Fitting a nanobody to a helical face of a bacterial pyrophosphokinase

A hydrophobic patch bordered by charges of both signs poses a double problem: a binder must cover the nonpolar surface while accommodating the charged groups around it. Such a site lies on 2-amino-4-hydroxy-6-hydroxymethyldihydropteridine pyrophosphokinase from Bacteroidaceae, an enzyme of folate synthesis. Every structure and outcome described here is a model's prediction, and none comes from experiment.

Target sequence: MKTKHRCIICLGSNTESEHHMNWAEEILSDLFPKMRWGEIVETAPEGTETTTSYLNRAAVVETDMGFEDIKILFKDIERKCGRTPEGKQKGIIPLDIDLLVFDMEVIKPADMEKNYVKQALNTLSEQADYTSFTYPSRV

Starting nanobody: QLQLVESGGGLVQAGGSLRLSCTASGSSDFMGWFRQGPGKEREFVAVIDADTGNTYYVDSVKGRFTISRDNAKNTLYLQMNSLKSEDTAVYYCAAFKFPDPFQRYWGKGTRVTVSS

A model of the two together, with the target as the first chain:
Amino acid sequence: MKTKHRCIICLGSNTESEHHMNWAEEILSDLFPKMRWGEIVETAPEGTETTTSYLNRAAVVETDMGFEDIKILFKDIERKCGRTPEGKQKGIIPLDIDLLVFDMEVIKPADMEKNYVKQALNTLSEQADYTSFTYPSRV
Amino acid sequence: QLQLVESGGGLVQAGGSLRLSCTASGSSDFMGWFRQGPGKEREFVAVIDADTGNTYYVDSVKGRFTISRDNAKNTLYLQMNSLKSEDTAVYYCAAFKFPDPFQRYWGKGTRVTVSS
């Protein structure tokens, strides 16, 4: 059975964010050798209790890892970066790794409408060698 | 300065089994196995979270390979069953420490050849 998957992810951080974005790129690129990274964008805080700005970055991932394993692995990486439920309640996000699209399915349709997600995704679509990706159609 | 020493590679017929070992000189947050086949880029195979014991596999090896760790010996294992020719590769042990500083360590690799 075919096991290759194409995913779209968005990273976010509002605490030591340049540092956390850099090592997230390193570990994810080691685990997923077929990645295409967008550019880091700085965005205003939304829905957090901190006033510090966010850094966000989108990426395309090709992997033969299944959906549930990817989700759990991303949560483990977030936790190892220092993410806690208590910190999240205070608006402290050392690293957030969101799986937005998996193959033909939009996982987080509400997130796809957020400005910071659109900004991050635009850095992928503006790349000269980037082929356009297609979200699953809505009926 | 974390040292990783792999062993257990060799020649095996398709359908056979091998067990790889990797002894680490210290602790880490993730340990895992990567492989590089002839003319291919290095790819992820399996990783284990040293704290929780959670394991992660690429789908192509699920049900055939089992990653495990002996915490007392800082030794990582990869049990490889039902081997296929596409499993032929140099297998590397890797260890990762998080987050500050991020540190990545690789072994020198052990060769696995699967013949028909």

Residues are numbered sequentially along each chain, without an antibody numbering scheme. The target's helices supply nonpolar W23, I27, L31, I72, L73 and I77, acidic E26, D30, D69 and D76, and basic R79 and K80. The nanobody meets them with its three binding loops (CDR1 to CDR3) and the adjoining framework. Each mutant is made from, and compared with, the best design so far, called the reference.

1. The predicted binding call for D100E is no appreciable change. In CDR3, D100 only grazes target H19. The longer glutamate rests against target H19 and W23 but also approaches target E16, so repulsion may cancel the added packing. The starting design remains the reference.

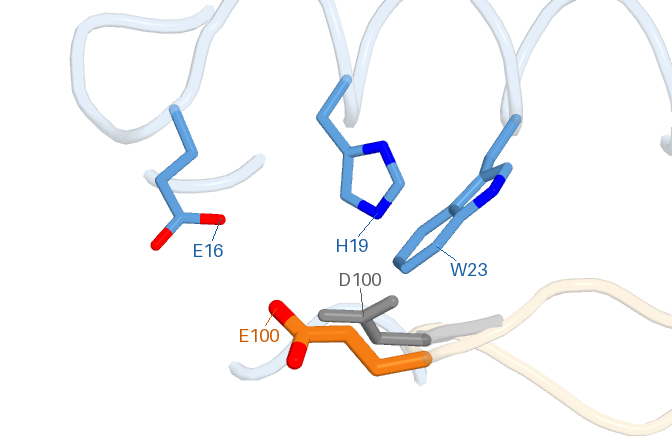
D100E beside target E16, H19 and W23, with the old side chain gray, the new one orange and target residues blue. The close-ups each come from a single predicted structure, whose polar contacts are dashed; only those that persist from model to model count as bonds in the text.

2. The complex bearing T52N is predicted to be tighter than the reference complex. The CDR2 threonine merely brushes target R79, whereas asparagine forms a hydrogen bond to target D76. An amide is a good donor to a carboxylate, which plausibly explains the gain, although a hydrogen bond also appears between binder D100 and target H19. T52N is carried forward.

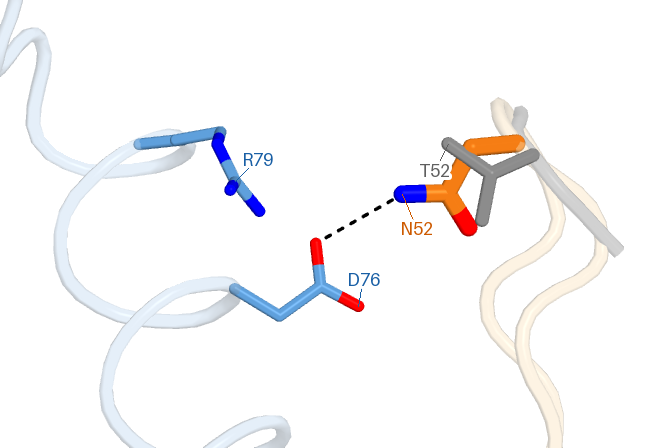
T52N with target D76 and R79.

3. For modelled binding, F30R is severely detrimental. In CDR1, F30 lies against target L73, D76, I77 and K80, while the arginine mutant cannot be placed on the target with confidence. A charged group is probably a poor substitute for a ring that covers aliphatic side chains.

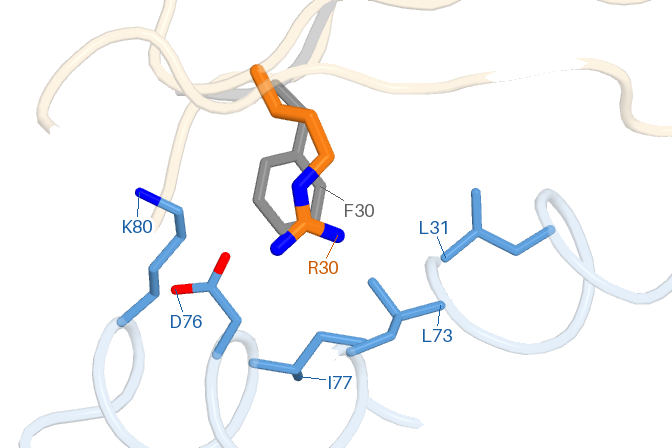
F30R laid onto the reference pose, with target L31, L73, D76, I77 and K80.

4. With D29Y, predicted binding stays about where it was. This CDR1 aspartate leans on target K80, while tyrosine finds no lasting contact, and the hydrogen bond from binder D100 to target H19 disappears. Neither interaction seems essential, and the reference keeps D29.

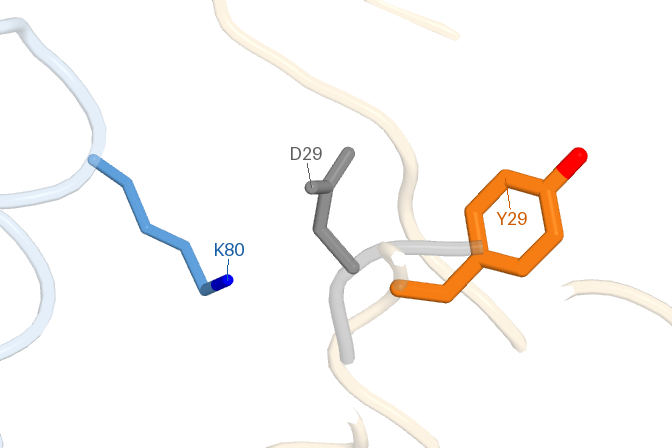
D29Y with target K80.

5. Computed binding with D29R worsens sharply. Where aspartate touched target K80, the mutant has no dependable bound arrangement. Since tyrosine is tolerated here, the likelier cause is the new positive charge near that lysine, rather than removal of the acid.

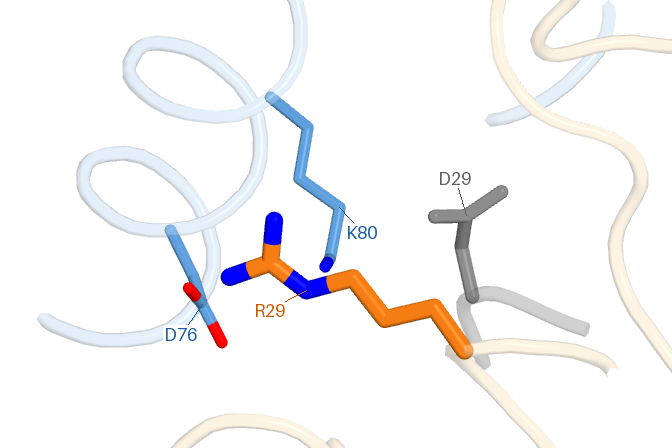
D29R laid onto the reference pose, with target D76 and K80.

6. The F30E mutant shows greatly reduced predicted binding. It gives up the ring that contacts target L73, D76, I77 and K80, and its placement becomes uncertain. Both charges fare badly at position 30, which suggests that nonpolar packing is what matters there.

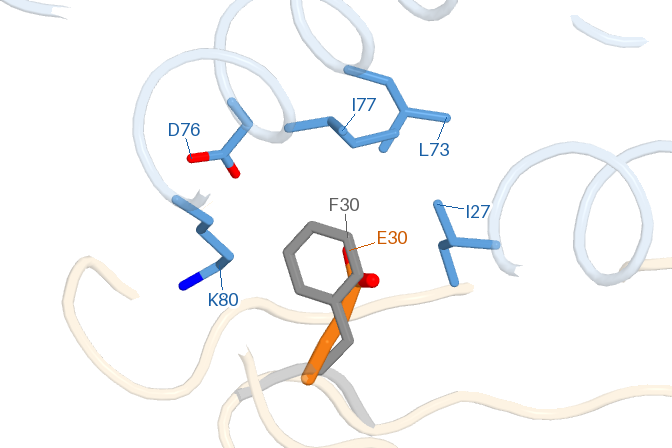
F30E laid onto the reference pose, with target I27, L73, D76, I77 and K80.

7. The computed call for D51L is a large loss. In CDR2, D51 forms a salt bridge with target K80. Leucine has a similar branched shape but no charge, and the mutant yields no reliable complex, pointing to the ion pair as the important feature.

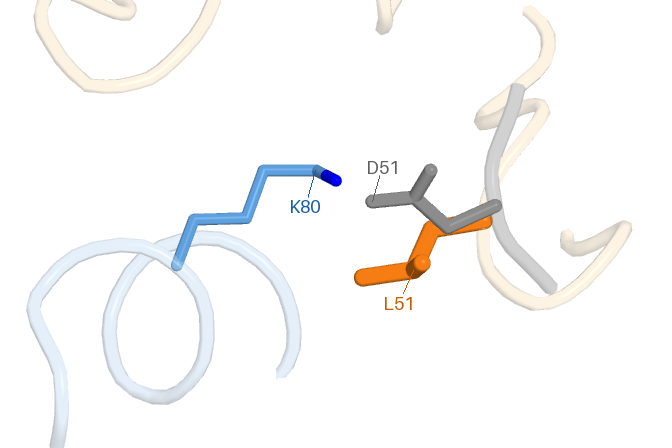
D51L laid onto the reference pose, with target K80.

8. The complex bearing D49E is expected to be looser. In CDR2, D49 pairs with target K80 while pressing against the like-charged target D76. An extra methylene may upset this close arrangement, but the mutant's position is too uncertain to assign new contacts.

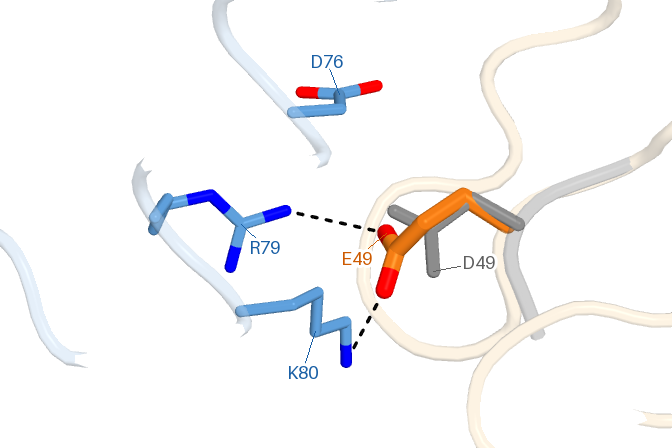
D49E with target D76, R79 and K80.

9. As far as predicted binding goes, P101R is beneficial. Neither proline nor arginine at this CDR3 position touches the target consistently. The neighboring binder D100 exchanges its hydrogen bond to target H19 for one involving backbone, so the benefit may come indirectly through loop shape. P101R joins T52N in the reference.

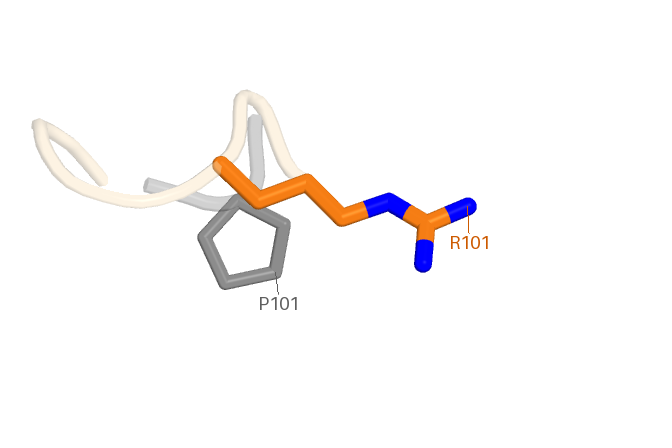
P101R, with no target residue near enough to draw.

10. With D51Y, modelled binding falls steeply. The salt bridge to target K80 gives way to a glancing contact, and binder N52 and N54 both lose their hydrogen bonds to target D76. D51 may therefore help hold the surrounding loop in place as well as supplying a charge.

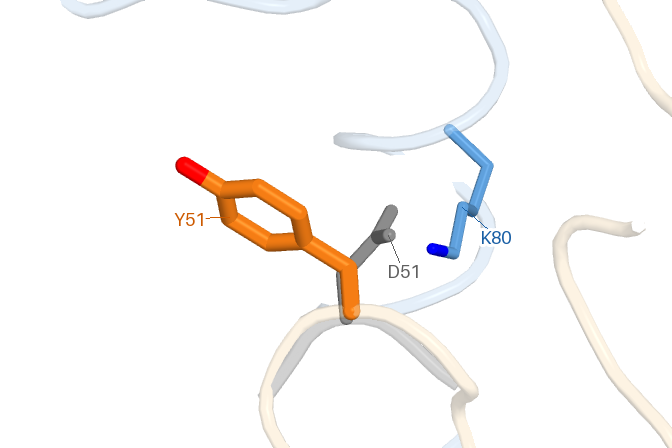
D51Y with target K80.

11. Predicted binding with Y56R worsens greatly. At the edge of CDR2, Y56 lies across target D69, I72 and L73 and forms a hydrogen bond to target D76. Arginine could in principle pair with either acid, yet no trustworthy complex emerges. The spot appears to suit a ring with a polar tip.

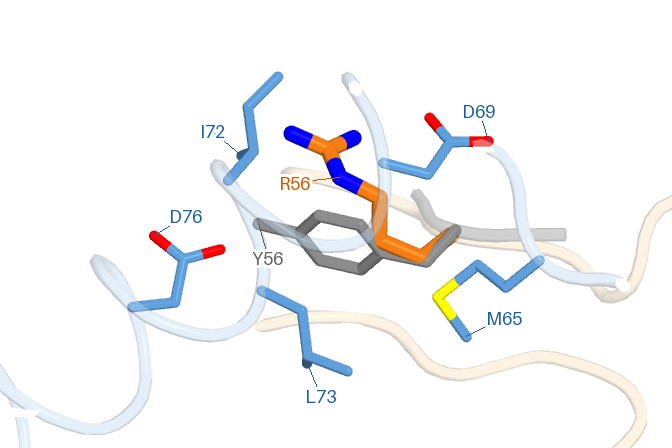
Y56R with target M65, D69, I72, L73 and D76.

12. The V47Y mutant shows much weaker computed binding. At the base of CDR2, valine scarcely reaches target L31. Tyrosine packs against it, and binder Y57 gains a backbone hydrogen bond to target D69. However, binder F30, F96 and F102 lose contact with target I77, I27 and W23, respectively. The added bulk probably props the surfaces apart.

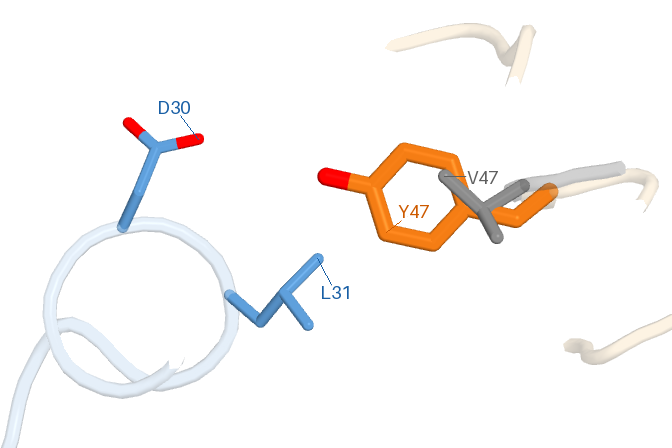
V47Y with target D30 and L31.

13. The predicted call for D49E, now made in the reference containing R101, is again a loss. Glutamate keeps the salt bridge to target K80, adds one to target R79, and packs against target D76 and K80. The repulsion from D76 persists, however, and binder F30 loses contact with target I77. The extra ion pair apparently cannot repay these costs.

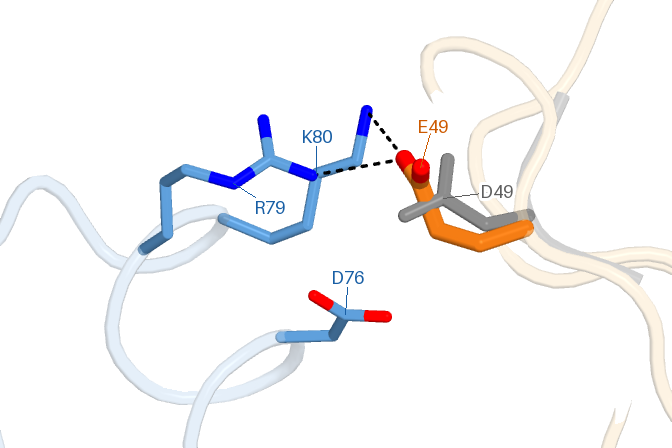
D49E with target D76, R79 and K80.

14. The complex bearing F96L/F98M is predicted to be far looser. In CDR3, F96 contacts target I27 and D30, of which leucine retains only I27. Methionine keeps the partners of F98, target W23, I27 and K80. Broad, rigid rings may fill this surface better, but the loss cannot be assigned to either mutation alone.

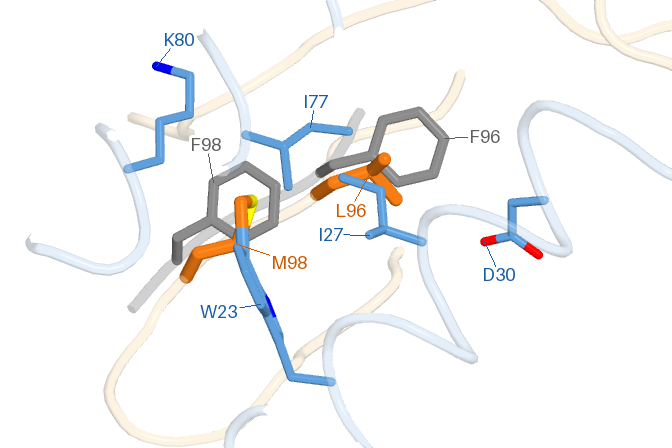
F96L/F98M with target W23, I27, D30, I77 and K80.

15. For computed binding, D51W is strongly detrimental. Tryptophan cannot reproduce the salt bridge to target K80, and the model finds no convincing placement. Three uncharged replacements of different sizes now fare badly, which supports a need for the negative charge.

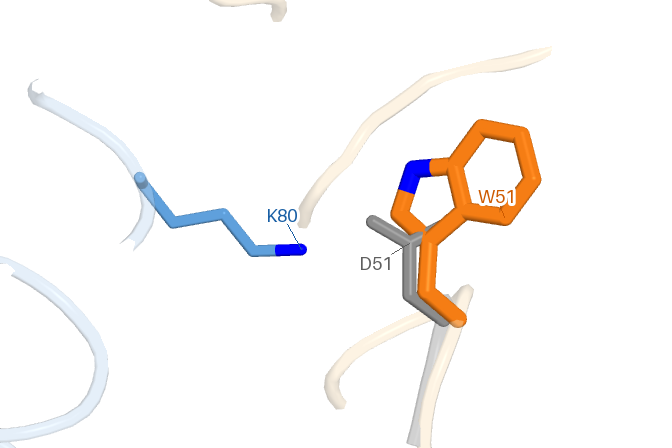
D51W with target K80.

16. With S28A/Q103E, predicted binding goes up. Position 28 in CDR1 and position 103 in CDR3 make no stable target contact before or after mutation. The contacts thus leave the gain unexplained, and neither mutation can be credited separately. Both enter the reference.

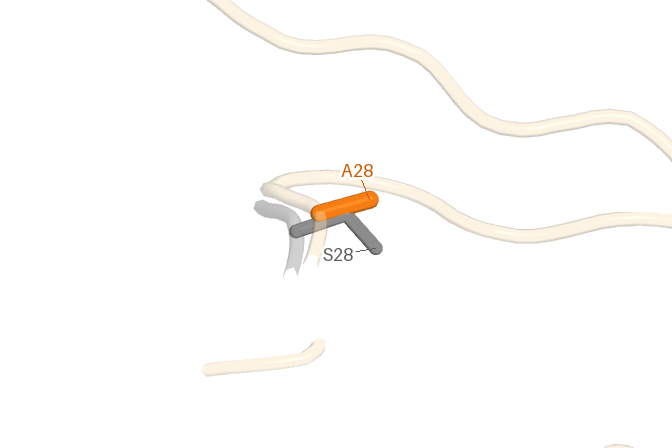
S28A, with no target residue near enough to draw.

17. Modelled binding with P99G improves. The CDR3 proline packs against target C81, whereas glycine only skims target H19 and W23, and binder F102 loses its contact with target W23. Reduced packing does not explain a gain, though glycine may let the loop adopt a less strained shape. P99G is retained.

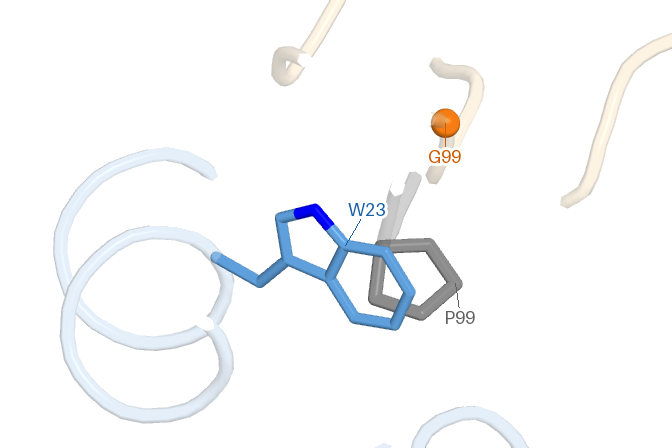
P99G with target W23, the previous binder laid onto the new pose.

The best design overall is S28A/T52N/P99G/P101R/Q103E. It is predicted to bind far better than the starting nanobody, and its interface is modelled with confidence.

Final sequence: QLQLVESGGGLVQAGGSLRLSCTASGSADFMGWFRQGPGKEREFVAVIDADNGNTYYVDSVKGRFTISRDNAKNTLYLQMNSLKSEDTAVYYCAAFKFGDRFERYWGKGTRVTVSS

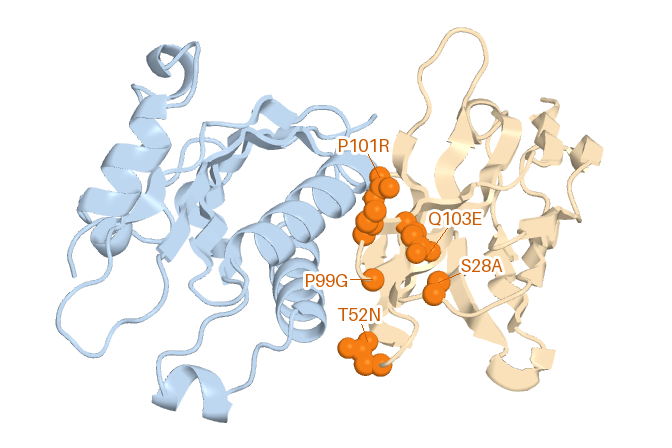
The whole final complex, with the target pale blue, the binder pale orange and side chains that differ from the start as orange spheres.

For this target, the predictions favor an aromatic core with a carefully matched polar rim. Binder F30 covers target L73 and I77, binder Y56 combines packing with a hydrogen bond to target D76, and binder F96 and F98, tested only as a pair, cover the region around target I27. At the rim, the favored residues are aspartates at binder positions 49 and 51, facing target K80, and asparagine at 52, which joins binder N54 in bonding to target D76.

The final model also contains contacts that no mutation tests. These include packing by binder F34, F44 and F102, a backbone hydrogen bond from binder D59 to target D64, and salt bridges from binder K62 to target D69 and from binder R104 to target E26 and D30. At binder positions with little direct contact, the predictions prefer G99 and R101 to the original prolines and favor A28 together with E103.

The binder changes they disfavor are a charge at 30, arginine at 29 or 56, a hydrophobic or aromatic residue at 51, a longer acid at 49, a bulky ring at 47, and removal of both rings at 96 and 98. A new contact is unlikely to improve predicted binding if it displaces the aromatic core.